Student: The target is polynucleotide kinase from an unclassified Emalynvirus. Its largely helical site mixes tyrosines and isoleucines with arginines and acidic side chains. How can a binder cover the greasy parts without stranding the charges away from water?

The target sequence: MSIIIEGPDGAGKTSLINQLHRDIPSLRLHQRFVEPQTGRKDPKTLFNHVYSDDLLGNRRVIYDRHPCISEYIYSHVLDRPIADRFISLGAYEMQRRLYSSTHVVFCLPPFDVVQSCVGAEDQMAGVEGNIDRLYRAYEIRAVQYMGPSHIYDWTENNAYQHLLSSLKGYVAHVA

The starting design, a 65-residue minibinder: MTVYEMFEKLYEKLKKEGKEYSAEELKEIAKKVAEKNKEFYESQGFTKEQFFEYLIMMLLLKFLA

The two are predicted to dock like this:
């Protein structure tokens, strides 16, 4: 089983990914990909990596976002076309496997924390003006997500240590 | 017809009616659609639960986010 780190911009995903990689050194970081034309993560490459890892039995990977979560959210909120591969048979097959092959961590500290962090850095066009809608979409998805998941708020007391303990047990059961 | 295309038809029908929907109303719609479309979602390789989850995800996103 692999770990997917999801959440809006400014939610502390990068810090969490780095902490988990340090504290569970058997986890392999997925290399970050962006589309050359837009600077956005390349959902085709991420899709292919998750699919290939599942077929090859590769486990213990940390992914920064998943296209079956992020692509729907960002395409809707930022009013951008959804890529054809996400209406393919392969995308539906990946969605069906998500619950059996991954554990998702939804990074959702309080909205005012996220809004403050996004406003402090340059962001891709449209994110700053839509951060409330992005956050709302992730809240909705996290509450309705029916697979193995955690909602992670780094501002809560002992939140990281509780998450780390749960994920260590989860990674140890990889079959 | 794909699950995405079927969803798009559902979305356009609901949007045309012009009503605001609560999360609970959208979940009930997804439940009814899943209950009535067994042959369709099975032809696409989905279980009822997977199809229901897909519909909820998309409806909540399109109407509430």
């Amino acid at each position: 089983m692999s770990i997917i780190i999801e959440g809006p911009d400014g939610a502390g995903k990068t810090s969490l990914i780095n902490q988990l990689h340090r504290d569970i050194p058997s986890l392999r970081l997925h290399q970050r990909f962006v589309e050359p034309q837009t600077g956005r993560k390349d959902p085709k490459t991420l899709f292919n990596h998750v699919y290939s890892d599942d077929l090859l039995g590769n486990r213990r990977v940390i992914y920064d976002r998943h296209p079956c979560i992020s692509e729907y959210i960002y395409s809707h909120v930022l009013d951008r076309p959804i890529a054809d591969r996400f209406i393919s048979l392969g995308a539906y097959e990946m969605q069906r496997r998500l619950y059996s092959s991954t554990h998702v961590v939804f990074c959702l500290p309080p909205f005012d924390v996220v809004q403050s962090c996004v406003g402090a850095e340059d962001q891709m066009a449209g994110v700053e003006g839509n951060i409330d809608r992005l956050y709302r979409a992730y809240e909705i998805r996290a509450v309705q997500y029916m697979g193995p998941s955690h909602i992670y708020d780094w501002t809560e007391n002992n939140a990281y240590q509780h998450l780390l303990s749960s994920l260590k047990g989860y990674v140890a059961h990889v079959a | 017809m794909t699950v995405y295309e079927m969803f798009e038809k559902l979305y356009e029908k609901l949007k045309k009616e012009g009503k605001e929907y609560s999360a609970e109303e959208l979940k009930e719609i997804a439940k009814k659609v899943a209950e009535k479309n067994k042959e369709f979602y099975e032809s696409q390789g989905f279980t009822k639960e997977q199809f229901f989850e897909y519909l909820i995800m998309m409806l909540l996103l399109k109407f509430l986010a």

Tutor: We can examine that one mutation at a time, comparing each mutant with the template, meaning the best design so far. All the structures and binding outcomes here are computed, not measured.

Student: Binder M57, in helix 3, rests against target Y72 and R141. Is M57F predicted to improve on the template?

Tutor: No, they are roughly equal, so methionine stays. The ring keeps both partners and adds target I73 and Q144, while binder T2 loses target Y92. Touching more residues need not mean a better fit.

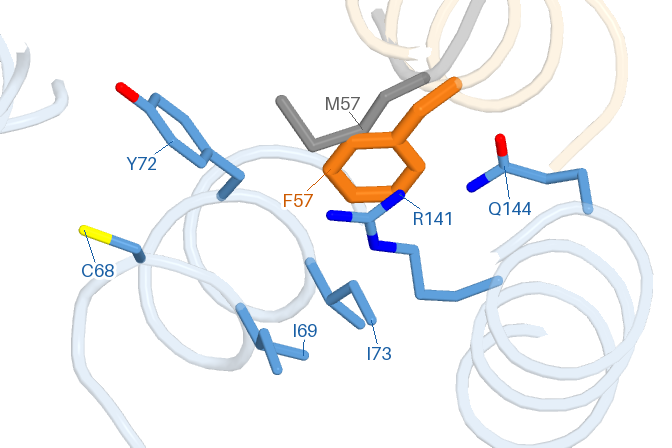
M57F near target Y72, I73, R141 and Q144, with the old side chain gray, the new one orange and target residues blue. Throughout, dashed lines are the polar contacts of just the one model drawn; a bond that most other predictions lack is treated as absent in the text.

Student: Next door, binder I56 touches target Q144. Does I56F tighten or loosen predicted binding?

Tutor: It loosens it, by the look of it. The mutant has no reliable modelled placement, so crowding by the larger ring is only a guess.

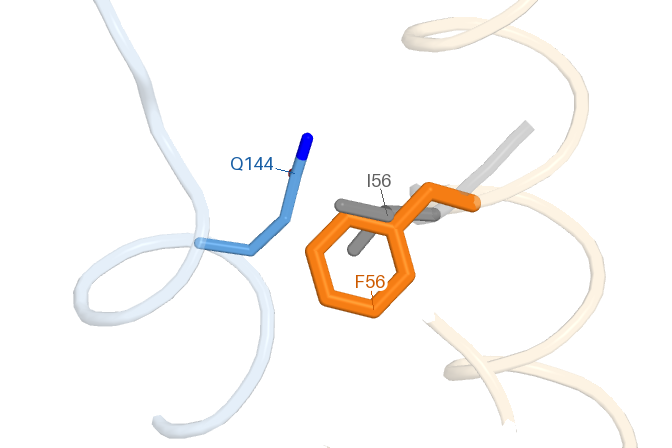
I56F beside target Q144.

Student: Binder L64, late in helix 3, only grazes target R136 and I140. Does L64W give better affinity?

Tutor: No, poorer predicted affinity. Tryptophan may be too bulky here, but the complex is too uncertain to show its contacts.

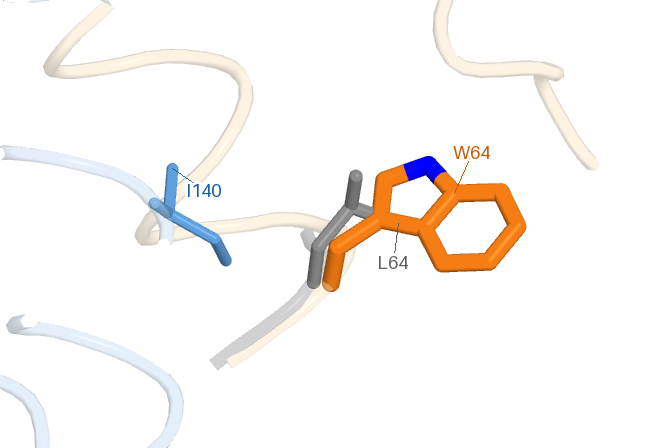
L64W beside target I140.

Student: Binder Q50, in helix 3, lies against target R96. Does Q50L leave the target bound more firmly?

Tutor: Yes, more firmly in the prediction, and this mutant becomes the template. Leucine keeps target R96 and adds Y99. It plausibly suits the hydrocarbon stretch of that arginine and the tyrosine ring better than a polar amide does.

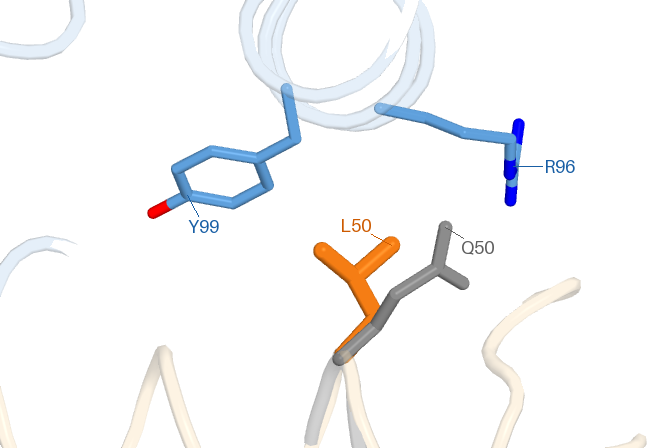
Q50L with target R96 and Y99.

Student: In helix 1, binder Y4 contacts target I82 and I87 and has a backbone hydrogen bond to Y92. Is Y4R favourable or unfavourable?

Tutor: Strongly unfavourable, as computed on this template. No dependable pose emerges. Perhaps this arrangement of the interface relies on the ring covering those isoleucines.

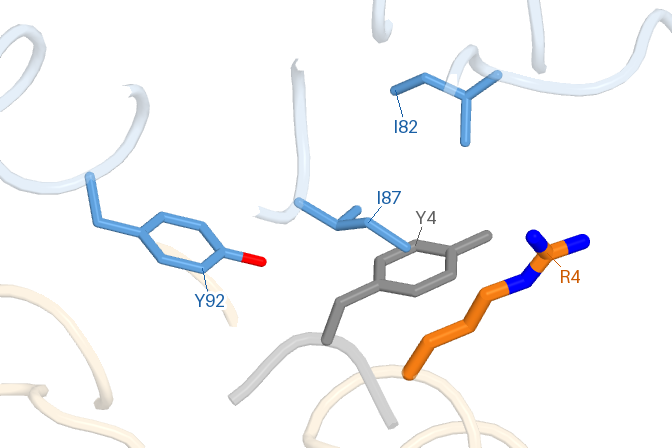
Y4R with target I82, I87 and Y92.

Student: Binder I56 now just brushes target Q144. Is I56V predicted to be an improvement?

Tutor: Yes, and it is carried forward. Valine, though one carbon smaller, settles against target Q144. Together with the phenylalanine result, this suggests that less bulk lets the helix sit more comfortably.

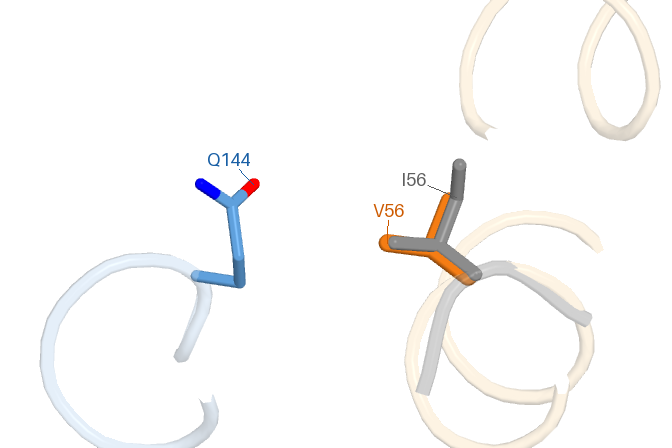
I56V beside target Q144.

Student: Binder Y54, in helix 3, currently leans on target Y72. With Y54L, is binding tightened or loosened?

Tutor: Loosened, according to the prediction. Leucine touches target Q95 instead. Binder E53 gains hydrogen bonds to target Q144 and M146, and binder L61 reaches target A137. However, binder V3 and Y4 lose target Y92, and binder M58 loses target Y72. Those losses may outweigh the gains.

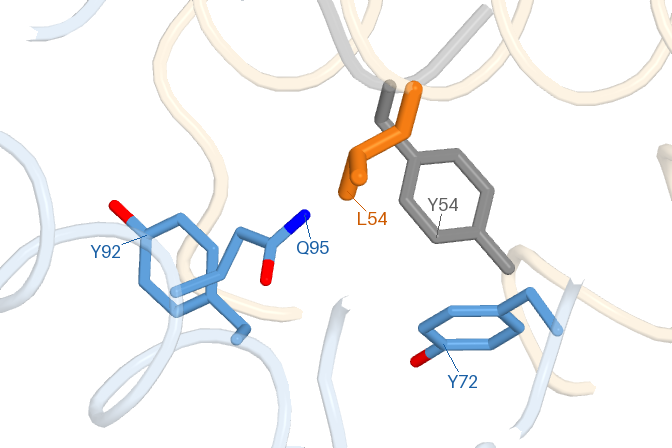
Y54L among target Y72, Y92 and Q95.

Student: Binder L64 now has a backbone hydrogen bond to target R136. Does L64Y give better affinity than the template?

Tutor: No, the computed affinity is poorer. That bond survives, binder E53 gains a backbone hydrogen bond to target Q144, and binder L61 meets target A137. But binder L60 and K62 lose target Q144 and H76, respectively, so the ring may be nudging the helix out of position.

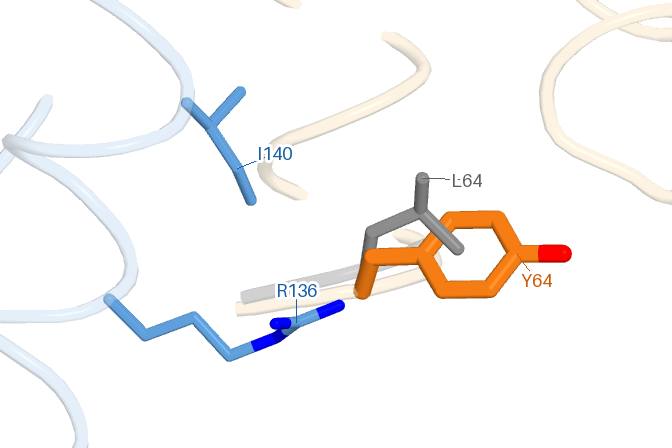
L64Y with target R136 and I140.

Student: Binder T2, in the opening loop, skims target I87 and Y92. Is the target held more firmly with T2P?

Tutor: No, less firmly, as modelled. Proline makes no lasting target contact. Its rigid backbone might alter how the start of the chain approaches the target.

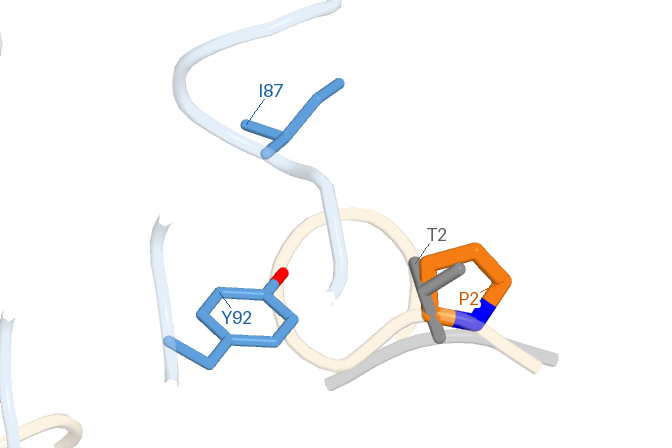
T2P near target I87 and Y92.

Student: Binder K27, in helix 2, has no stable contact with the target. Is K27R favourable or unfavourable?

Tutor: Neither; the prediction looks neutral, and lysine stays. Arginine finds no steady partner either and keeps the same charge, which probably explains the indifference.

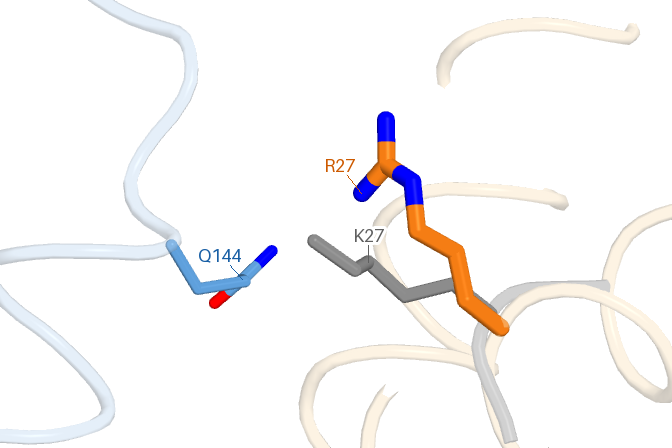
K27R, with target Q144 in view.

Student: Binder E8, in helix 1, also lacks a steady target contact. Is E8K predicted to improve on the template?

Tutor: No, it is a large step backward. Lysine does not engage the target either, so contacts do not explain this. Reversing a charge could disturb the binder's own fold or its longer-range electrostatics.

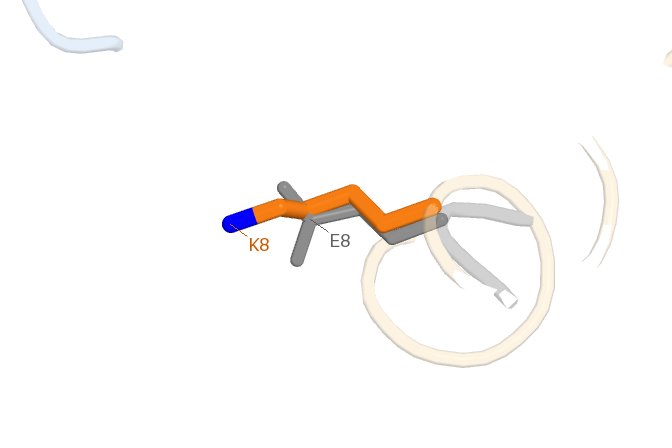
E8K, with no target residue near enough to draw.

Student: Binder L50 sits against target R96. Does L50M tighten or loosen binding?

Tutor: It is expected to loosen it, although methionine touches both R96 and Y99 of the target. A more flexible side chain may cost more to hold still than leucine does.

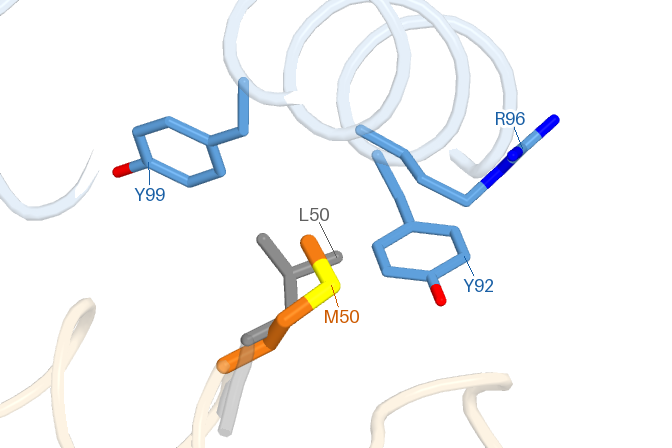
L50M with target Y92, R96 and Y99.

Student: Binder Y54 still rests on target Y72. Does Y54A give better affinity?

Tutor: Yes, better predicted affinity, making this the new template. Alanine contacts target Y92, binder F46 gains target L89, and binder L50 gains target Y92 and E93. Meanwhile, binder V3 loses target Y92, and binder Y4 loses both target I82 and its hydrogen bond to Y92. A methyl group seemingly leaves room for target Y92 to nestle against helix 3, which neither tyrosine nor leucine offers.

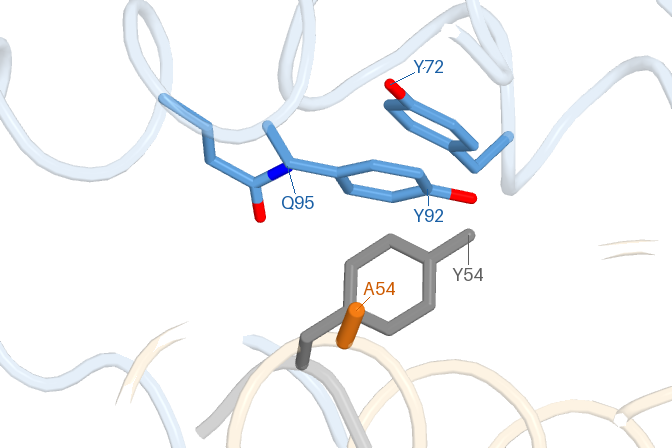
Y54A among target Y72, Y92 and Q95.

Student: That leaves binder Y4 touching only target I87. Does Y4V leave the target more firmly bound?

Tutor: No, far less firmly in the prediction. Valine still touches target I87, so the contacts give no clear reason. It may be too short to cover much surface, and its branching close to the backbone is poorly suited to helices.

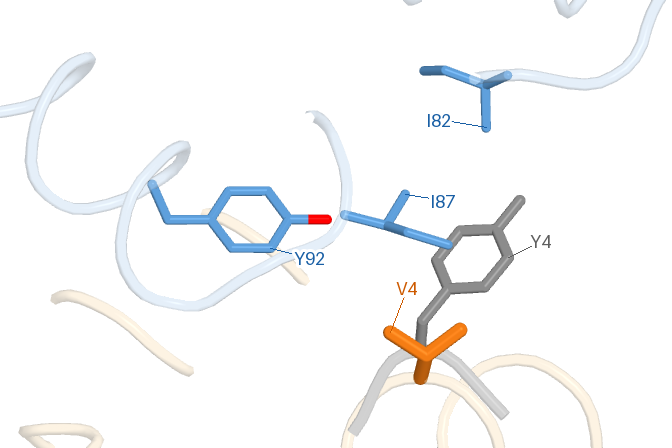
Y4V with target I82, I87 and Y92.

Student: Binder L50 now lies among target Y92, E93 and R96. Is L50W favourable or unfavourable?

Tutor: It is predicted to be very unfavourable. There is no trustworthy pose to inspect, but a space that accommodates leucine could well be too tight for a double ring.

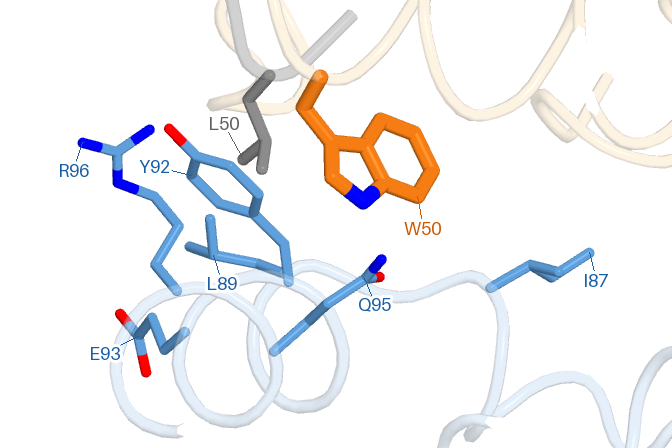
L50W near target L89, Y92, E93 and R96.

Student: In this template, binder L64 rests on target I140. Is L64I predicted to be an improvement?

Tutor: No, a big step backward. Isoleucine keeps target I140, but binder L61 loses target A137. The two side chains are the same size, so the position of the branch seems to matter.

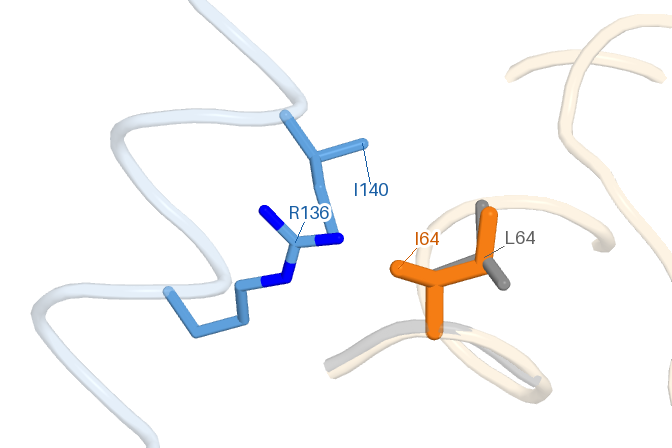
L64I with target R136 and I140.

Student: Back at binder Y4, with its contact to target I87, does Y4M tighten or loosen binding?

Tutor: It loosens modelled binding greatly. Methionine retains target I87, while binder L50 loses target E93 and binder L64 loses target I140. A long nonpolar chain apparently cannot replace tyrosine any more than a short one can.

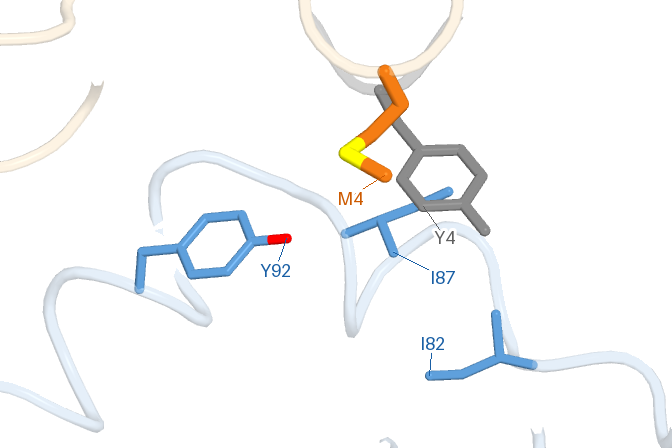
Y4M with target I82, I87 and Y92.

Student: Does L64N, at the binder position touching target I140, give better affinity?

Tutor: No, much poorer computed affinity. Asparagine still reaches target I140, but binder L60 no longer does. A polar amide is probably a poor partner for that hydrocarbon surface.

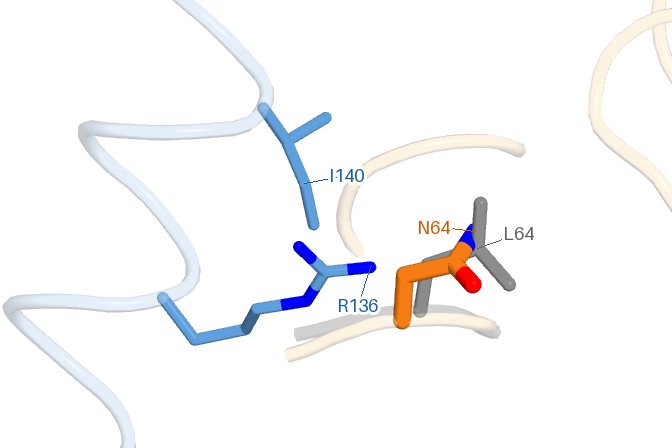
L64N with target R136 and I140.

Student: On the present template, where binder Y4 contacts just target I87, does Y4R leave the target bound more firmly?

Tutor: Yes, more firmly by prediction, and the mutation is kept. Arginine lies along target I87 and D84, forms a salt bridge with D84 and donates a hydrogen bond to the backbone of I82. Binder F7 also gains target I87, although binder L50, L61 and K62 lose target E93, A137 and H76, respectively.

The same mutation fares far worse before I56V and Y54A are in place. Since Y54A strips away some of the contacts of binder Y4, it may make the tyrosine cheaper to replace, but no mutant separates its role in this reversal from that of I56V.

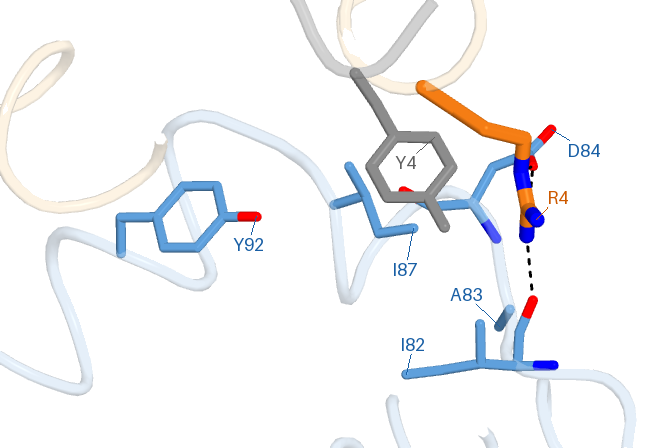
Y4R with target I82, D84 and I87.

Student: Which design comes out best overall?

Tutor: The one combining Y4R, Q50L, Y54A and I56V. It is predicted to bind far better than the starting design, and its interface is modelled with confidence.

Its sequence: MTVREMFEKLYEKLKKEGKEYSAEELKEIAKKVAEKNKEFYESQGFTKELFFEALVMMLLLKFLA

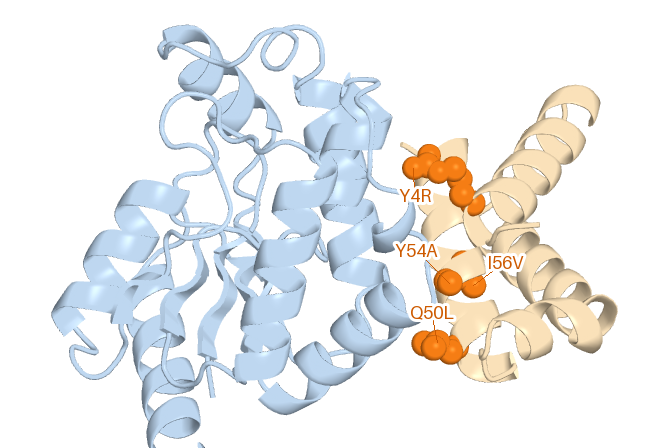
The whole final complex, with the target pale blue, the binder pale orange and side chains that differ from the start as orange spheres.

Student: So what does this target want from a binder?

Tutor: The predictions favour a mostly nonpolar face on helix 3, with charged partners alongside. Binder M57 and L61 cover target Y72, with M57 also reaching Y92 and R141, and L61 reaching I73 and H76. Binder L60 and L64 share target I140, and the terminal A65 has a backbone hydrogen bond to target R133. Binder F46, L50 and A54 surround target Y92, while binder V3, R4 and F7 gather on target I87. Salt bridges join binder R4 to target D84 and binder E53 to target R96.

Among the side chains tried, the predictions prefer leucine at binder positions 50 and 64, alanine at 54 and valine at 56, although that valine has no steady target contact in the final model. They favour arginine at 4 only on the template that has those two smaller residues. They argue against aromatic rings at 50, 56 and 64, methionine at 50, leucine at 54, isoleucine or asparagine at 64, valine or methionine at 4, proline at 2 and lysine at 8. Above all, they favour matching shape over adding bulk, and a rejected mutation can deserve another look once the interface has shifted.